The target was a HIT family protein.

Target sequence: MSFHLNERLAAGGFDFGTLGICRVLLKDNAVFPWFLLVPEVDAHITELHQLDSNDYTSVSFTIRQISNFVDSHFNPDKLNVAAIGNIVPQLHIHIVARSSSDPAWPGVVWGCPQKRNYNKEETLAIHEAYLQSLT

Starting binder, an 84-residue minibinder: PSSEIREVIEKIERQLAEMEEALKDPAKDKEFDRLFQEILASLKELKALNKAAGNDPEVEKIIKELSATLIAIQRKYVIERFMN

The predicted pose of the binder on its target:
Amino acid sequence: MSFHLNERLAAGGFDFGTLGICRVLLKDNAVFPWFLLVPEVDAHITELHQLDSNDYTSVSFTIRQISNFVDSHFNPDKLNVAAIGNIVPQLHIHIVARSSSDPAWPGVVWGCPQKRNYNKEETLAIHEAYLQSLT
Amino acid sequence: PSSEIREVIEKIERQLAEMEEALKDPAKDKEFDRLFQEILASLKELKALNKAAGNDPEVEKIIKELSATLIAIQRKYVIERFMN
């Protein structure tokens, strides 16, 4: 059994490596600090409840770890945490930092037309902060 | 430092060298990711061992150097694989 990261998820962001059983991606949209967690599991597992107990516990712990980092680094007003697989069915969890001043507030970020790609320096700084949060 | 502390330091140093070699070959990216996770766990163990031994400042300096090396290798990996 092997894991293959979906091409749309890979192309849409920056791969920060693994944490626990999850691939950690930063979505390339600086308007909303937005992480994706992709559990490295068999392709037929597409929903959280299909994970066995150990994997579910591991994924849940990683959601908490990334949420703590996002909260600490970006200082948002809220986090939005969701698993939405209507277009990309591969199991992935969104963790999105939200502010009352962001352009989608109080709605959801899905469908929001505002987008800004990160420059290289911004992405590297976020990655450095992420790594330091782990060590 | 104790023989246990020295053994963990030496293990981390070997794994960092392996990680840097694995960086050179994208076919070894899974090995790279595994080494990253193992070194993180070993650094946590080393910090706990040093705390139990009275927080030897020489060991604290080594922990900081190993952590900085790990971060530098991971940073280079991300640049070379995902941002170029």
């Amino acid at each position: 059994m092997s894991f293959h990261l979906n091409e749309r998820l890979a192309a849409g962001g920056f791969d920060f490596g693994t944490l626990g059983i999850c691939r950690v991606l930063l979505k390339d949209n600086a308007v909303f600090p937005w992480f994706l967690l992709v559990p490295e599991v068999d392709a037929h597992i597409t929903e959280l409840h299909q994970l066995d107990s150990n994997d579910y516990t591991s994924v849940s712990f990683t959601i908490r770890q990334i949420s703590n980092f996002v909260d600490s680094h970006f200082n948002p007003d809220k986090l939005n945490v969701a698993a939405i697989g209507n277009i990309v069915p591969q199991l992935h969890i969104h963790i999105v930092a939200r502010s009352s001043s962001d352009p989608a507030w109080p709605g959801v970020v899905w469908g929001c037309p505002q987008k800004r790609n990160y420059n290289k320096e911004e992405t590297l700084a976020i990655h450095e902060a992420y790594l330091q949060s782990l060590t | 430092p104790s023989s246990e502390i020295r053994e963990v330091i030496e293990k981390i140093e070997r794994q960092l060298a392996e990680m840097e070699e694995a960086l050179k070959d994208p076919a070894k990216d899974k090995e790279f990711d595994r080494l990253f996770q193992e070194i993180l766990a070993s650094l946590k163990e080393l910090k706990a061992l040093n705390k139990a031994a009275g927080n030897d400042p020489e060991v604290e300096k080594i922990i900081k150097e190993l952590s900085a090396t790990l971060i530098a290798i991971q940073r280079k990996y991300v640049i070379e694989r995902f941002m170029n």

All structures and changes in binding described here were predicted by computation, not measured.

## Glutamine 74 to asparagine

The first mutant changed the binder's glutamine 74 to asparagine, and predicted binding moved in neither direction. Both amides, set in the binder's third helix, rested against the target's Leu131, so the shorter one apparently reached far enough. The starting design remained the template, meaning the best design so far.

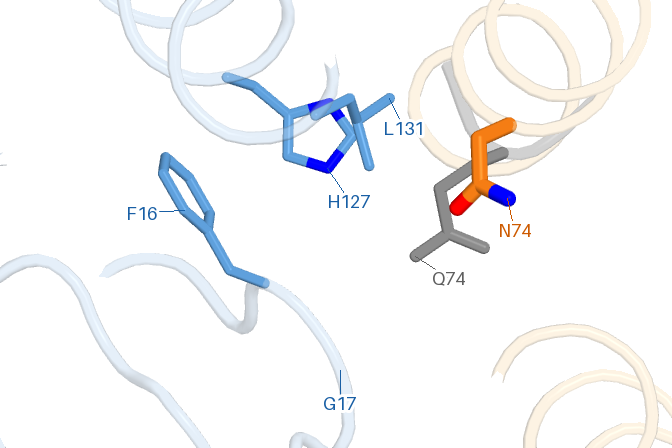
Glutamine 74 to asparagine near target Phe16, Gly17, His127 and Leu131, with the old side chain gray, the new one orange and the target's residues blue. Here and below, any dashes link polar atoms that lie close in one sampled model; the discussion ignores those that don't recur across predictions.

## Isoleucine 79 to arginine

Next came isoleucine 79 to arginine, which did essentially nothing to predicted binding. Ile79, in the third helix, only grazed the target's Leu124, whereas arginine lay against it. The closer contact brought no clear benefit, and the substitution was not kept.

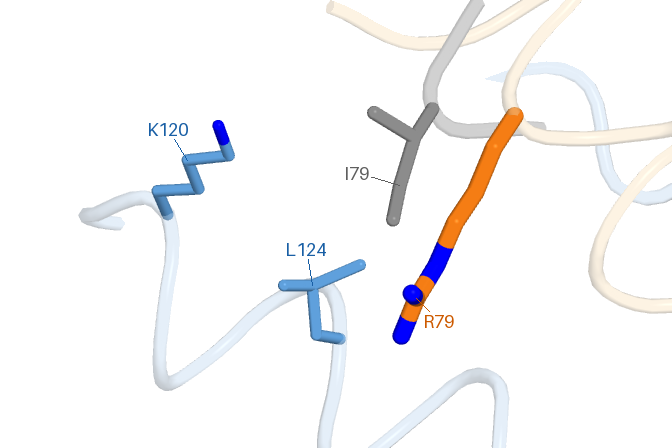
Isoleucine 79 to arginine beside target Lys120 and Leu124.

## Lysine 47 to serine

Changing lysine 47 to serine was a predicted setback. From the binder's second helix, Lys47 had hydrogen-bonded to the backbone of Thr135, the target's last residue. Serine was probably too short to do the same, although the mutant could not be placed reliably enough to tell.

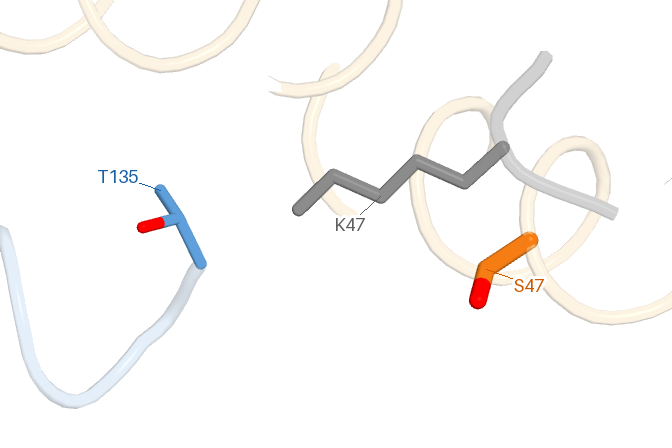
Lysine 47 to serine beside target Thr135.

## Lysine 47 to tyrosine

It seemed that lysine 47 to tyrosine left predicted affinity far lower. This mutant also lacked a trustworthy pose. The two results suggested that neither a small nor a bulky hydroxyl-bearing residue could replace a flexible, positively charged amine near the target's Thr135. The template kept Lys47.

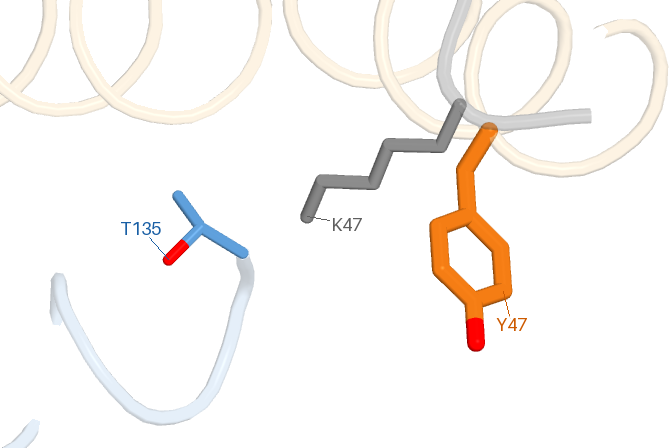
Lysine 47 to tyrosine beside target Thr135.

## Phenylalanine 36 to glutamate

With phenylalanine 36 changed to glutamate, predicted binding went sharply downward. The ring, in the second helix, had sat against the target's Leu131 and Leu134. No dependable pose emerged for the mutant, but burying a charge against two leucines would be costly, since they cannot replace the water it gives up.

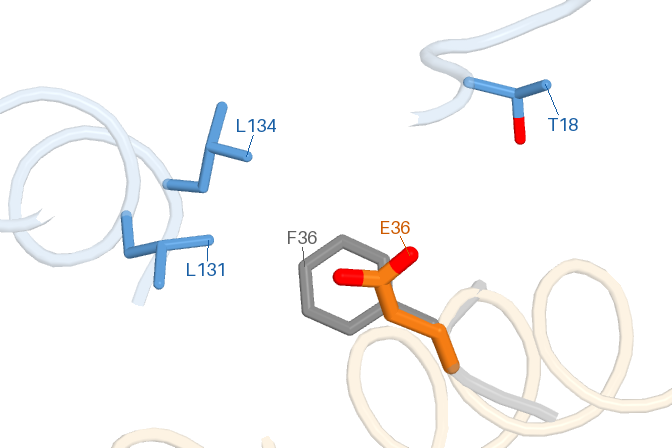
Phenylalanine 36 to glutamate, laid onto the template's pose, with target Thr18, Leu131 and Leu134.

## Phenylalanine 36 to aspartate

For phenylalanine 36 to aspartate, the prediction was greatly reduced binding. The binder's placement was again uncertain. Aspartate carries the same charge as glutamate and offers even less nonpolar surface, so it presumably suited the target's leucines no better. Phe36 stayed.

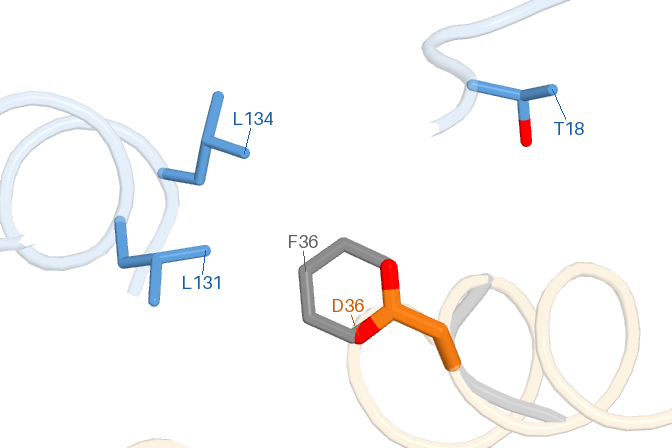
Phenylalanine 36 to aspartate, laid onto the template's pose, with target Thr18, Leu131 and Leu134.

## Arginine 75 to methionine

Arginine 75 to methionine was a large predicted improvement. In the third helix, Arg75 had merely brushed the target's Glu128 and Leu131. Methionine settled against both, and against Leu124 and His127 as well. A flexible, uncharged side chain probably fitted this partly hydrophobic helical face better than a charged one that needs water. This mutant became the template.

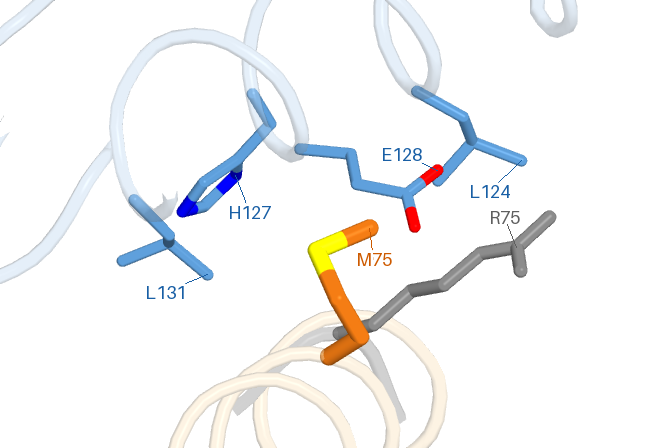
Arginine 75 to methionine among target Leu124, His127, Glu128 and Leu131.

## Phenylalanine 36 to tyrosine

Phenylalanine 36 to tyrosine appeared to leave modelled affinity lower. The ring kept its contact with the target's Leu131 but lost Leu134, and the binder's Met75 came away from target His127. As with the acids, added polarity seemed unwelcome here, though the hydroxyl's bulk may also have mattered. The substitution was dropped.

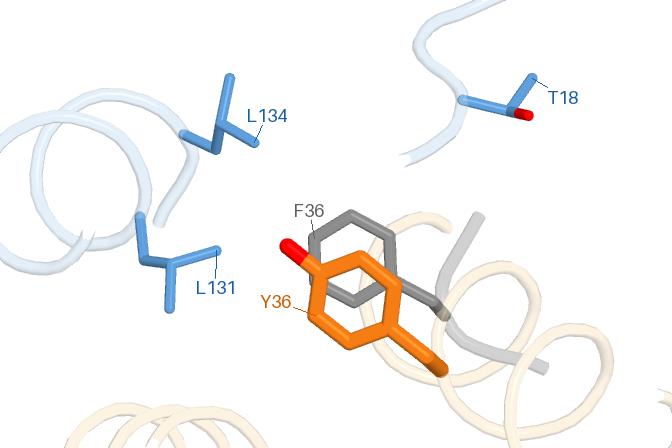
Phenylalanine 36 to tyrosine near target Thr18, Leu131 and Leu134.

## Glutamine 37 to asparagine

On changing glutamine 37 to asparagine, predicted binding went strongly upward. Gln37, in the second helix, had hydrogen-bonded to the backbone of the target's Thr18. Asparagine bonded to Thr18 and the Gly20 backbone, and nestled against Leu19. Elsewhere, the binder's Asp33 gained contact with target Thr18, and its Met83 traded target Lys120 for Thr123.

The shorter amide evidently matched this strand and its adjoining loop more closely. The mutant became the template, carrying Met75 forward.

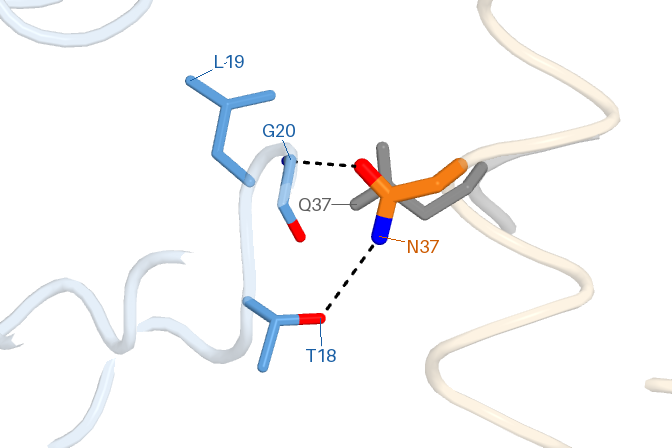
Glutamine 37 to asparagine beside target Thr18, Leu19 and Gly20.

## Asparagine 84 to aspartate

The next mutant, asparagine 84 to aspartate, had no real effect on predicted binding. Either residue, at the binder's tail, only skimmed the target's Lys120. The new negative charge formed no salt bridge, perhaps because a chain end is mobile and exposed. The template was unchanged.

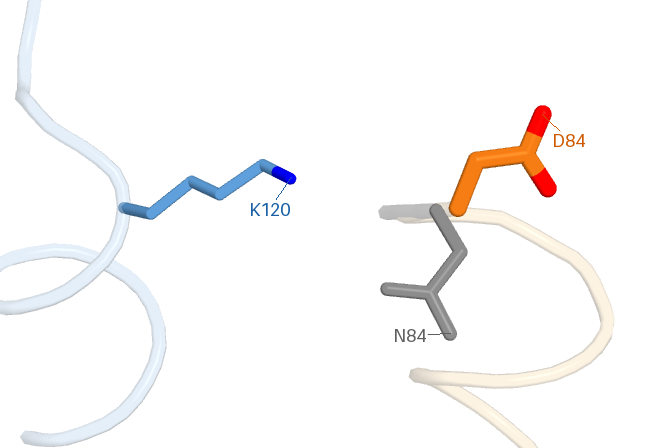
Asparagine 84 to aspartate near target Lys120.

## Aspartate 33 to serine

Aspartate 33 to serine was predicted to be a neutral change. Asp33, in the second helix, had leaned on the target's Thr18 and formed a salt bridge with Arg23. Serine lost the bridge and scarcely reached Thr18, while the binder's Asn37 shifted its bond to that threonine's backbone. Aspartate's bridge thus seemed to contribute little, but the template retained it.

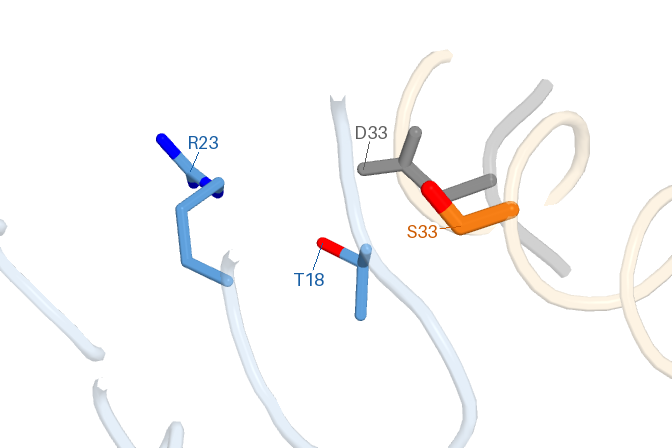
Aspartate 33 to serine near target Thr18 and Arg23.

## Isoleucine 79 to valine

Isoleucine 79 to valine seemed to leave predicted affinity where it was. In this template Ile79 rested on the target's Leu124. The smaller valine made no lasting contact, while the binder's Met83 regained target Lys120. Together with the arginine result, this suggested a tolerant position. Ile79 stayed.

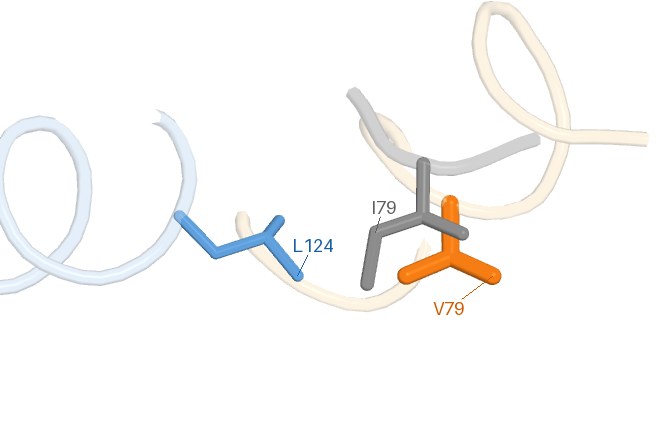
Isoleucine 79 to valine near target Leu124.

## Valine 78 to glutamate

For valine 78 to glutamate, the direction of predicted binding was steeply downward. Val78, in the third helix, had lain against the target's His127. Glutamate kept that contact and added a hydrogen bond to it. However, the binder's Asn37 lost target Leu19 and moved its Thr18 bond to the backbone, and the binder's Met83 lost target Thr123. One new bond probably could not pay for a partly buried charge and a disturbed fit. Valine was retained.

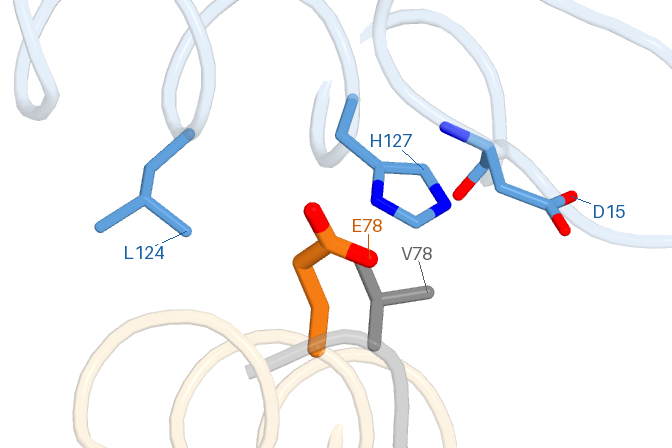
Valine 78 to glutamate near target Asp15, Leu124 and His127.

## Asparagine 37 to methionine

The call on asparagine 37 to methionine was a large reduction in predicted binding. Asparagine's hydrogen bonds to the target's Thr18 and Gly20 and its contact with Leu19 gave way to a faint touch on Thr18. Methionine is longer and has no amide, so it presumably could not satisfy these polar partners. Asn37 stayed.

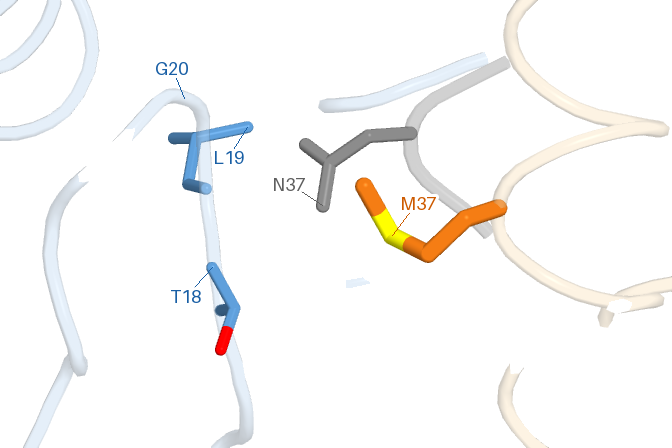
Asparagine 37 to methionine beside target Thr18, Leu19 and Gly20.

## Aspartate 33 to glutamate

Aspartate 33 to glutamate was a predicted improvement. Glutamate preserved the salt bridge with the target's Arg23 and hydrogen-bonded to Thr18, which aspartate had simply rested on. The binder's Gln74 also gained a bond to the backbone of target Phe16. Since serine had been neutral, the benefit probably came from longer reach rather than charge alone. This mutant became the template.

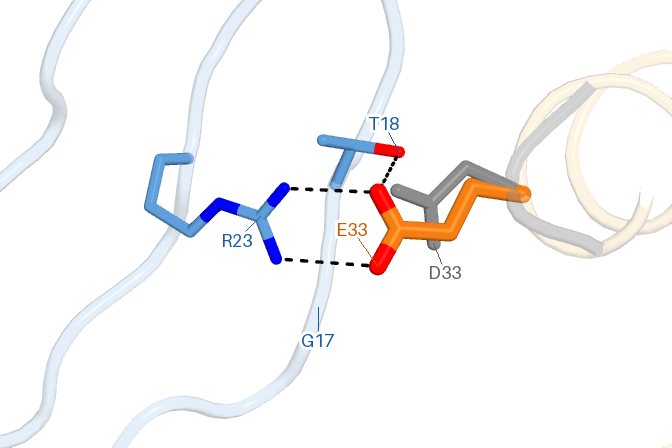
Aspartate 33 to glutamate near target Gly17, Thr18 and Arg23.

## Phenylalanine 82 to tyrosine

Phenylalanine 82 to tyrosine appeared to leave computed affinity lower. Both rings, late in the third helix, lay against the target's Asp15. The binder's Phe36 gained contact with target Leu134, but its Glu33 lost the bond to target Thr18, and its Gln74 and Val78 both lost their contacts with target Phe16. Accommodating the hydroxyl may have nudged the binder off this strand. Phe82 was kept.

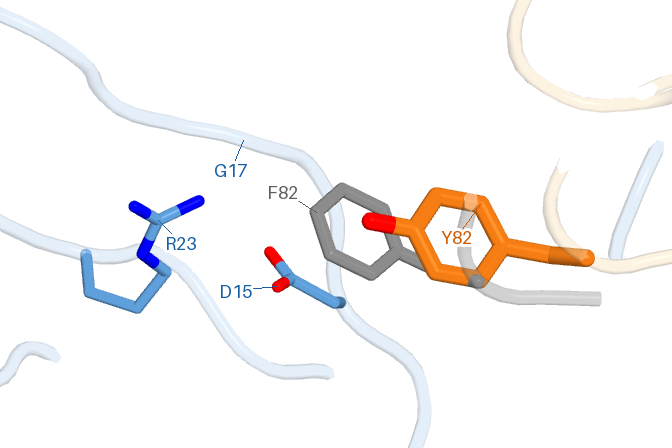
Phenylalanine 82 to tyrosine near target Asp15, Gly17 and Arg23.

## Leucine 40 to phenylalanine

With leucine 40 changed to phenylalanine, predicted binding turned sharply downward. Either side chain reached from the second helix to the target's Leu134. In the mutant, though, the binder's Glu33 and Asn37 lost their bonds to target Thr18, and the salt bridge to target Arg23 broke. The larger ring probably propped the helix away from its polar partners. Leu40 stayed.

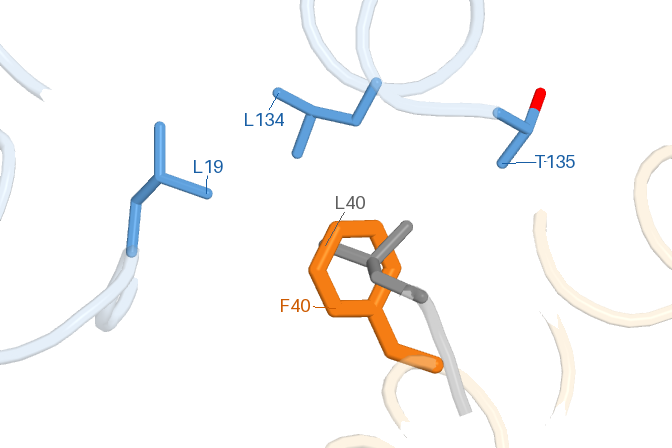
Leucine 40 to phenylalanine near target Leu19, Leu134 and Thr135.

## Asparagine 37 to aspartate

Asparagine 37 to aspartate was predicted to reduce binding greatly. Aspartate held none of asparagine's contacts with the target's Thr18, Leu19 and Gly20. The bonds from binder Glu33 to target Thr18 and from binder Gln74 to target Phe16 also vanished. Although similar in size to asparagine, aspartate is charged and its side chain cannot donate a hydrogen bond, which likely explained the loss. The template stood.

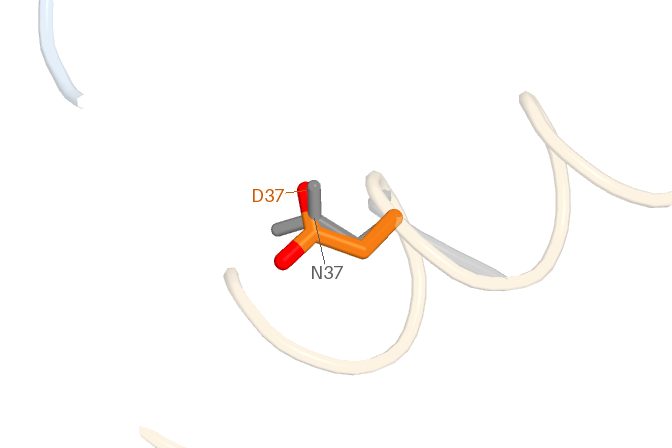
Asparagine 37 to aspartate, with the template laid onto the mutant's pose and no target residues drawn.

## The resulting design and the target's preferences

The best design combined arginine 75 to methionine, glutamine 37 to asparagine and aspartate 33 to glutamate. Its interface was modelled with confidence, and its predicted binding was far better than that of the starting design.

Final binder: PSSEIREVIEKIERQLAEMEEALKDPAKDKEFERLFNEILASLKELKALNKAAGNDPEVEKIIKELSATLIAIQMKYVIERFMN

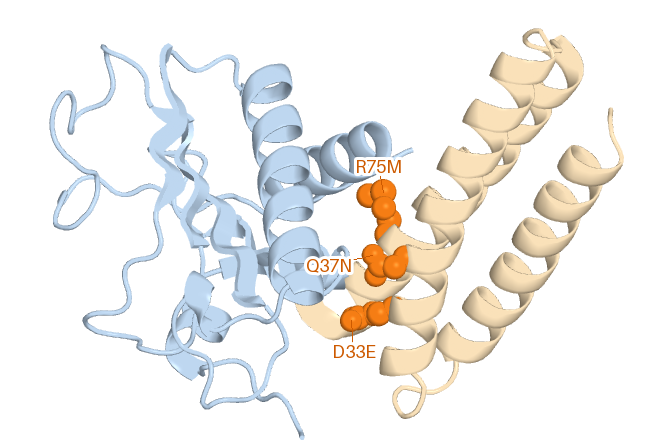
The whole final complex, with the target pale blue, the binder pale orange and the side chains that differ from the start shown as orange spheres.

Along the target's helix from Leu124 to Leu134, the predictions favored uncharged, nonpolar binder side chains of fitting size: Phe36, Leu40, Met75 and Val78. The binder's Ile71 and Met83 also lay on this helix but were never varied.

Around the target's strand, they favored well-placed polar groups: a short neutral amide at binder position 37 for Thr18 and Gly20, and the longer acid at 33 for Thr18 and Arg23. They also preferred lysine at binder position 47, facing target Thr135, and phenylalanine at 82, facing target Asp15. Binder positions 74, 79 and 84 tolerated the substitutions tried, without gain.

The predictions argued against acids at binder positions 36, 37 and 78, a ring hydroxyl at 36 or 82, methionine at 37, serine or tyrosine at 47, and a bulky ring at 40.